The target was the bacterial copper homeostasis protein cutC homolog, possibly a single domain of it.

Target sequence: MKLEVCCYSAESALIAEKSGANRIELCDNFLEGGTTPSYSTIEFTVKNLKIPVNVIIRPRGGDFLYSEIEYQIIKRDILQAKKLGANGVVTGFLKSNGEIDFRRTEEVVGLAKPMEVTFHRAFDMCKIRCWLYRN

Starting nanobody, numbered sequentially along the chain: QVQLVESGGGLVQAGGSLRLSCAASGFTGEINNAYWYRQAPGKEREWVAAIFRSGGETRYADSVKGRFTISRDNAKNTVYLQMNSLKPEDTAVYYCNVNVYLDDDTVGDYWGQGTQVTVSA

All structures and effects on binding were evaluated by computer, and none was measured.

The first mutant swapped the binder's Asp105 to Lys in CDR3, where the aspartate had only grazed the target's Glu43 and Lys47. The calculation disfavored it. The lysine lay against Lys47, perhaps at the cost of charge repulsion, and the binder's Ser54 lost its hydrogen bond to target Asn87.

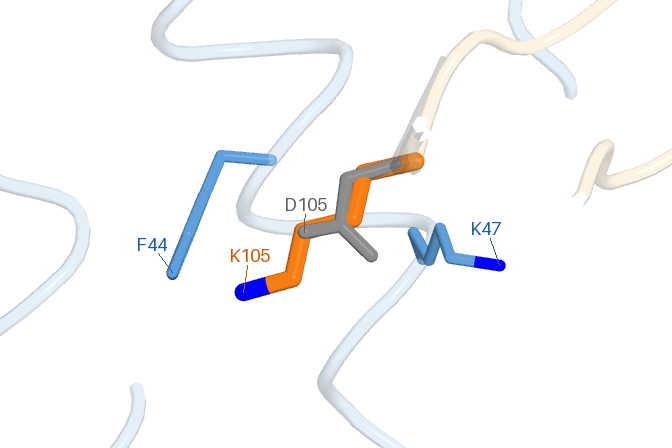
Asp105 to Lys beside Phe44 and Lys47, with the old side chain gray, the new one orange and target residues blue. Dashes in these pictures mark polar contacts in a single prediction; the description keeps to bonds found in a majority of the models.

Next came Asp109 to Glu, at a CDR3 residue resting against the target's Lys83. This was predicted to be tolerated, with no real gain. Glutamate kept both the contact and the charge, and the binder's Tyr37 gained a hydrogen bond to target Lys82. The starting design remained the running best.

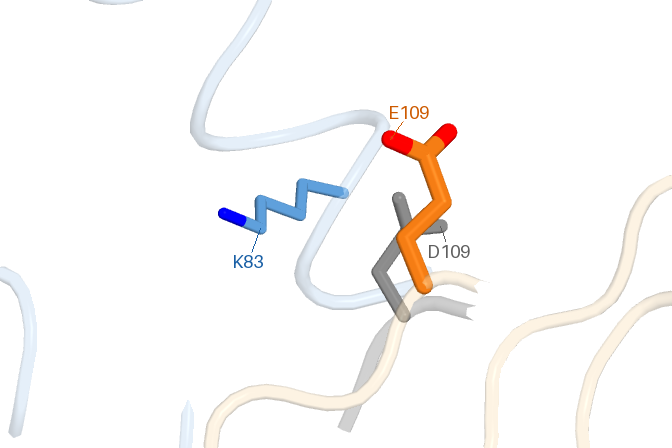
Asp109 to Glu with target Lys83.

In CDR1, Asn33 touched the target's Gly85 and hydrogen-bonded to its backbone. Swapping Asn33 to Val was strongly disfavored, and no reliable complex emerged. Valine's side chain cannot form that bond, which may have contributed.

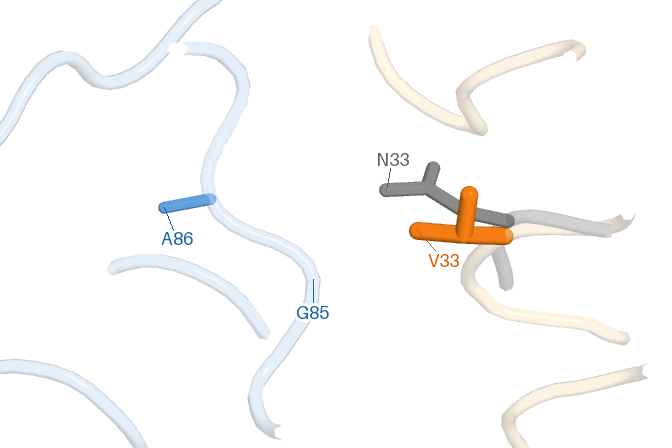
Asn33 to Val with target Gly85 and Ala86.

Val107 to Ala trimmed a CDR3 residue that sat against the target's Glu43 and Leu84 and bonded to Glu43 through its own backbone. The calculation was indifferent, so the running best stood. Alanine gave up Leu84 but held on to Glu43, suggesting that the Leu84 contact was dispensable.

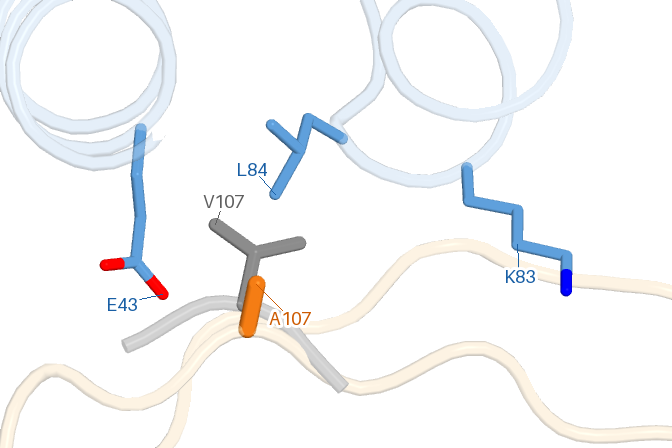
Val107 to Ala among target Glu43, Lys83 and Leu84.

Another mutant took the binder's Asp105 to Tyr, again at the fringe of the target's Glu43 and Lys47. It was predicted to be damaging. The ring merely brushed Glu43, and the binder's Arg53 lost its bond to the backbone of target Leu49. Like lysine, tyrosine removed a negative charge that probably suited Lys47.

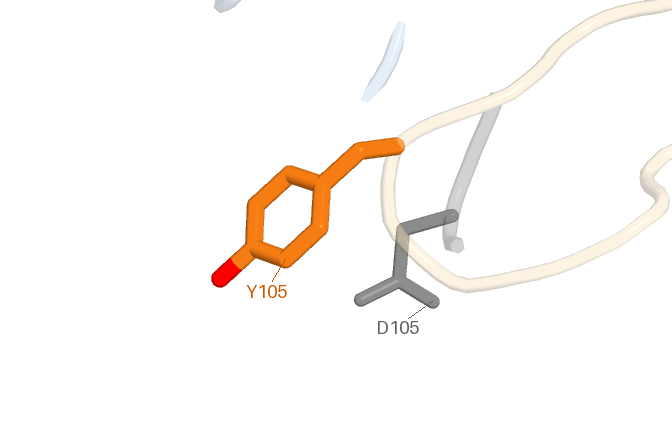
Asp105 to Tyr, with the old binder laid onto the new pose and no target residue near enough to draw.

Tyr101 to Phe removed a CDR3 hydroxyl from a residue that bonded to the backbone of target Val46 and leaned on Lys47. The calculation favored this mutant, which became the running best. The ring now lay against both residues, and the binder's Leu102 gained a backbone hydrogen bond to Lys47. Nonpolar packing apparently served better here than the hydroxyl.

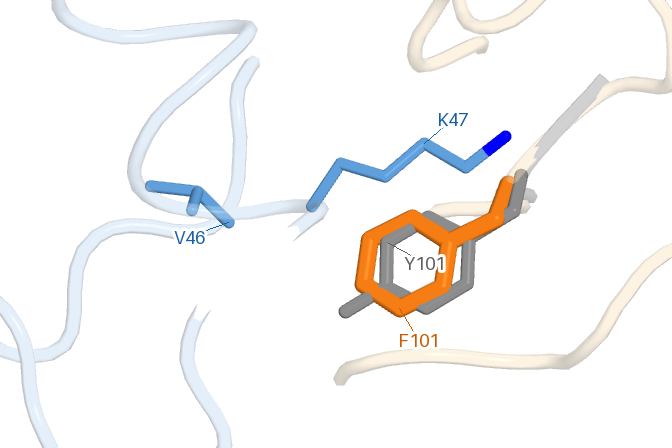
Tyr101 to Phe with target Val46 and Lys47.

In CDR2, Arg59 hydrogen-bonded to the backbones of target Asn87 and Pro114. Arg59 to Leu was disfavored. Leucine scarcely reached Pro114, presumably lacking both the length and the donors needed for those carbonyls.

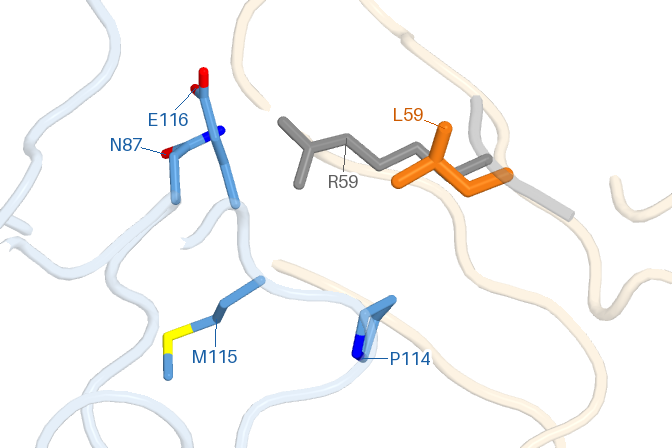
Arg59 to Leu near target Asn87, Pro114, Met115 and Glu116.

One mutant combined Tyr35 to Trp, Arg53 to Phe and Phe101 to Asp. On the target, Tyr35 had touched Pro114, Arg53 had bonded to the Val46 and Leu49 backbones, and Phe101 had covered Val46 and Lys47. The combination was predicted to be severely damaging and gave no trustworthy pose. Added bulk, lost donors or a charge on a nonpolar patch could each have been responsible.

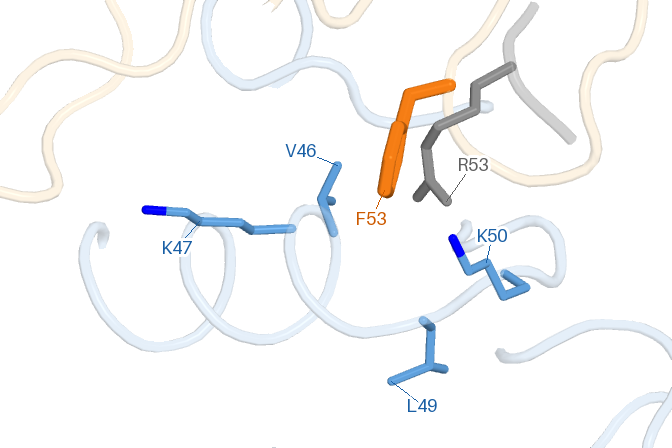
Arg53 to Phe near target Val46, Lys47, Leu49 and Lys50.

Then came Asn33 to Arg, Phe52 to Tyr and Asp105 to Thr. In the running best, Asn33 bonded to target Gly85, Phe52 rested on Asn87 and Pro114, and Asp105 formed a salt bridge with Lys47. The calculation heavily disfavored the set. Arginine bonded to the target's Lys82 backbone instead, tyrosine made only glancing contacts, and the salt bridge vanished. Several anchors seemed to weaken together, so none could be singled out.

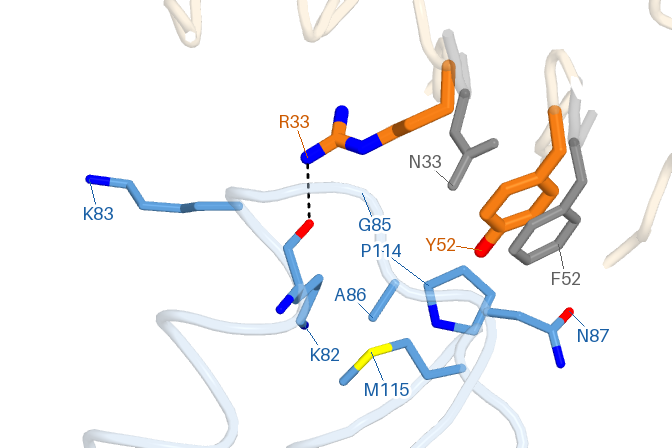
Phe52 to Tyr and Asn33 to Arg near target Lys82, Gly85, Asn87 and Pro114.

Asp109 to Leu put a hydrocarbon where the binder's acid had met target Lys83. The predicted damage was large, although leucine still touched the lysine. Since glutamate had been tolerated, the negative charge was probably what mattered.

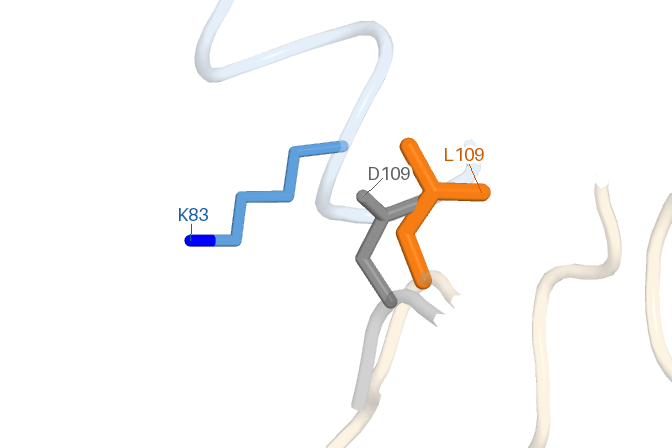
Asp109 to Leu with target Lys83.

Asn33 to Ile again replaced the amide bonded to the target's Gly85 backbone. It was disfavored. Isoleucine lay against Gly85, but packing apparently could not replace the bond. The contacts did not explain why valine had fared so much worse.

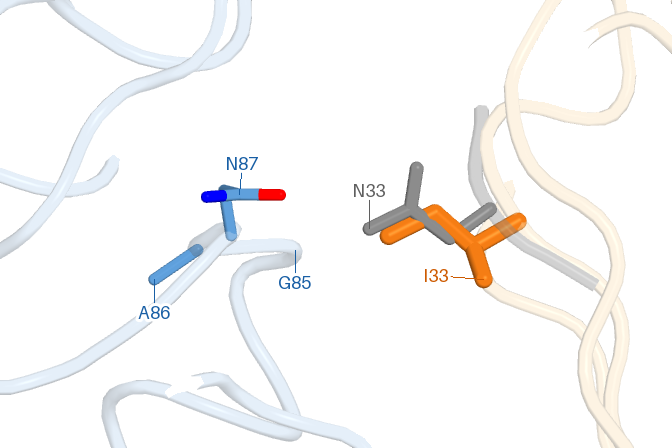
Asn33 to Ile beside target Gly85, Ala86 and Asn87.

A CDR3 mutant joined Asn99 to Ser, Phe101 to Tyr and Asp109 to Tyr. Asn99 had bonded to the backbone of target Lys83, Asp109 had rested on that lysine, and Phe101 had covered Val46 and Lys47. This was predicted to be highly damaging. Serine lost the bond, Tyr101 left Val46, and Tyr109 met Lys83 without a charge. The changes at 101 and 109 echoed earlier penalties, leaving serine's share unknown.

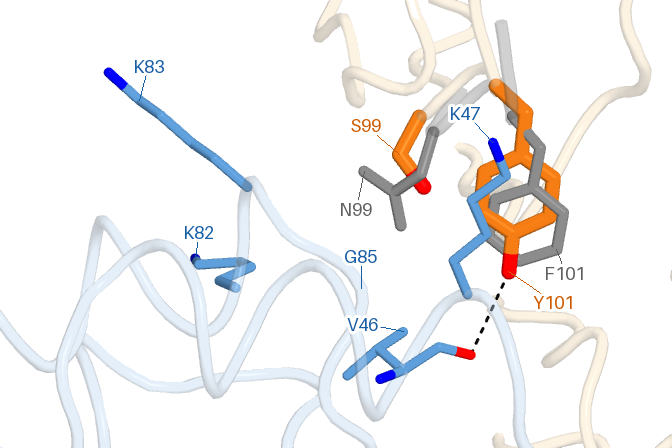
Phe101 to Tyr and Asn99 to Ser near target Val46, Lys47, Lys83 and Gly85.

Tyr35 to Phe took the hydroxyl off the CDR1 ring lying on target Pro114. The calculation disfavored the swap. Phenylalanine still met the proline, so the contacts offered no explanation.

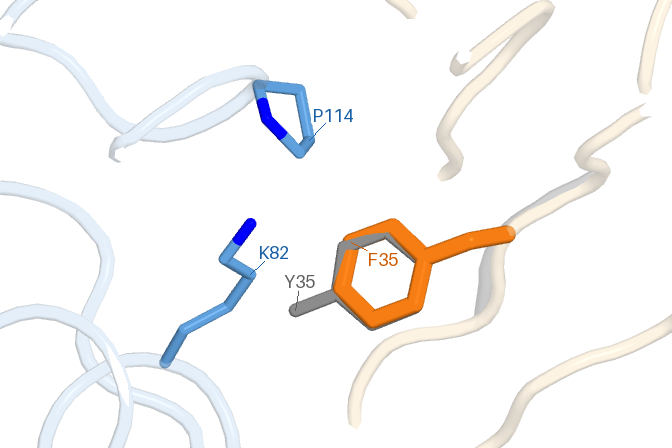
Tyr35 to Phe with target Lys82 and Pro114.

Ser54 to Asn enlarged a CDR2 residue that then touched only the target's Pro52. It was predicted to be advantageous and became the running best. Asparagine hydrogen-bonded to the backbones of target Val46, Leu49 and Ile51, while its own backbone bonded to Asn87. The binder's Arg53 and Gly55 gained bonds to the target's Lys47 and Lys50 backbones, respectively. The longer amide seemed to fasten CDR2 onto this loop, outweighing some lost CDR3 contacts.

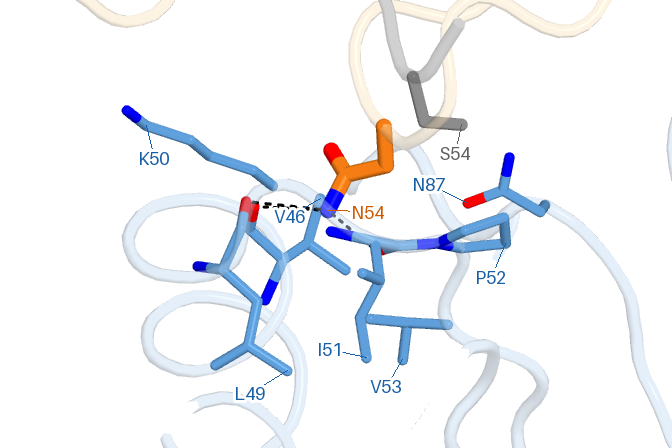
Ser54 to Asn among target Val46, Leu49, Lys50, Ile51 and Asn87.

The next mutant carried Asn54 to Ser, Glu57 to Gln and Val107 to Thr. Asn54 had held that target loop, Glu57 had touched Pro52 and bonded to Asn87, and Val107 had rested on Leu84. The calculation disfavored it. Threonine bonded to target Glu43, but glutamine made only faint contacts, and the bonds gained around position 54 disappeared. Undoing the asparagine was the likeliest cause, though it was not isolated here.

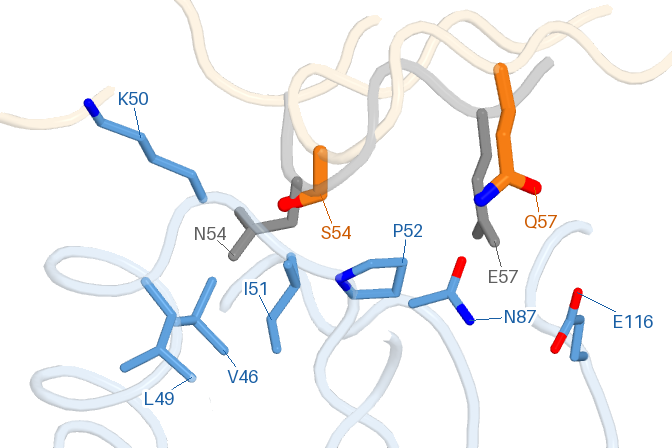
Asn54 to Ser and Glu57 to Gln near target Leu49, Ile51, Pro52 and Asn87.

Asn33 to Ser shortened the polar side chain bonded to target Gly85. This was predicted to be damaging. Serine hardly met Gly85, which suggested that the position needed reach as well as polarity.

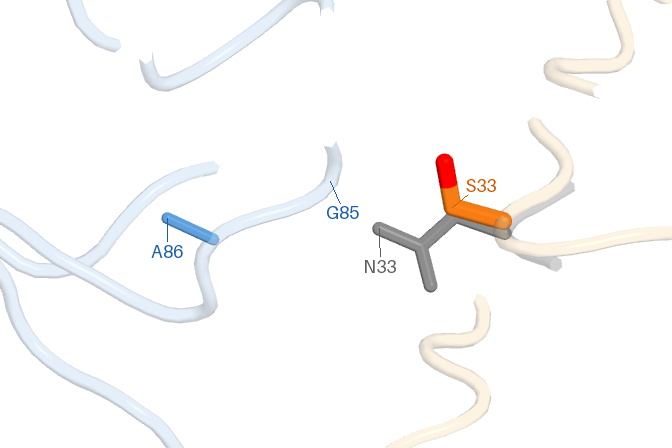
Asn33 to Ser with target Gly85 and Ala86.

Asn32 to Gly, Thr106 to Glu and Val107 to Thr came together. Asn32 had skimmed target Val46, Leu84 and Gly85, Thr106 had grazed Glu43, and Val107 had rested on Leu84. The mutant was favored by the calculation and became the running best. Gly32 had no lasting contact and Glu106 only slight ones, but Thr107 bonded to Glu43 through both side chain and backbone. The binder's Asn33 also gained a bond to the target's Ala86 backbone, while binder Glu57 and Arg59 let go of Asn87. The threonine hydroxyl plausibly helped, but no swap could take sole credit.

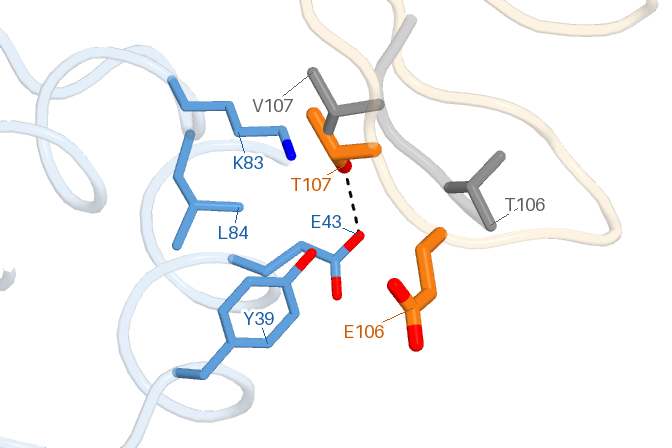
Val107 to Thr and Thr106 to Glu near target Tyr39, Glu43, Lys83 and Leu84.

Gly55 to Leu added a side chain where the CDR2 backbone bonded to that of target Lys50. It was disfavored. Leucine found no stable contact, and the binder's Asn54 lost its bonds to target Val46 and Leu49. The turn may have needed a shape that glycine adopts more easily.

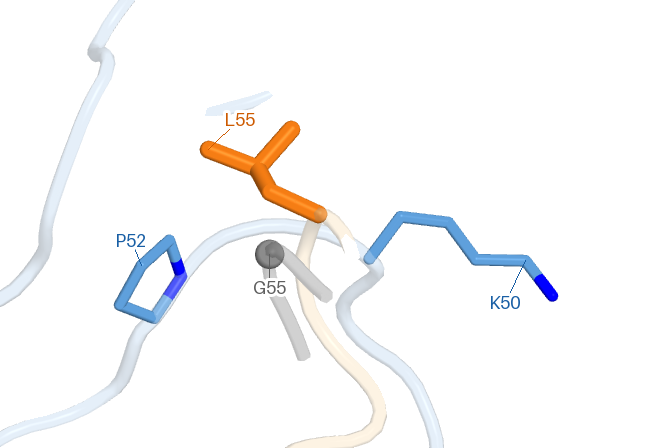
Gly55 to Leu near target Lys50 and Pro52.

The best design overall therefore carried Tyr101 to Phe, Ser54 to Asn, Asn32 to Gly, Thr106 to Glu and Val107 to Thr. The calculation favored it strongly over the start and modelled its interface with confidence.

Final sequence: QVQLVESGGGLVQAGGSLRLSCAASGFTGEIGNAYWYRQAPGKEREWVAAIFRNGGETRYADSVKGRFTISRDNAKNTVYLQMNSLKPEDTAVYYCNVNVFLDDDETGDYWGQGTQVTVSA

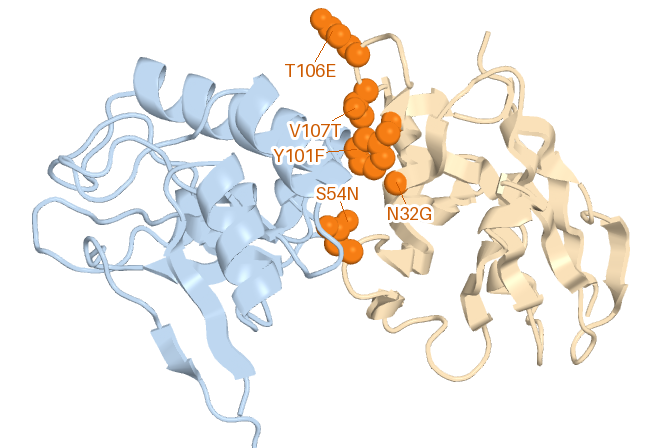
The final complex, with the target pale blue, the binder pale orange and the changed side chains as orange spheres.

What the predictions favored, above all, was a binder that hydrogen-bonded to the target's exposed backbone. That meant Asn33 at target Gly85 and Ala86, Asn54 and a neighboring Gly55 along the stretch from Val46 to Ile51, and a long donor such as Arg59 at Pro114. The binder's Arg53 and Asn99 added backbone bonds but were never tested alone.

Around these anchors, the predictions favored Phe101 on target Val46 and Lys47, and Tyr35 on Pro114, where the binder's Trp47 and Phe52 also rested. They preferred acids at binder positions 105 and 109, near target Lys47 and Lys83, while position 107 accepted a smaller side chain and possibly gained from a hydroxyl facing Glu43. The swaps to avoid were those that shortened the backbone-binding side chains or made them nonpolar, removed those acids, stripped the Tyr35 hydroxyl or put bulk at position 55.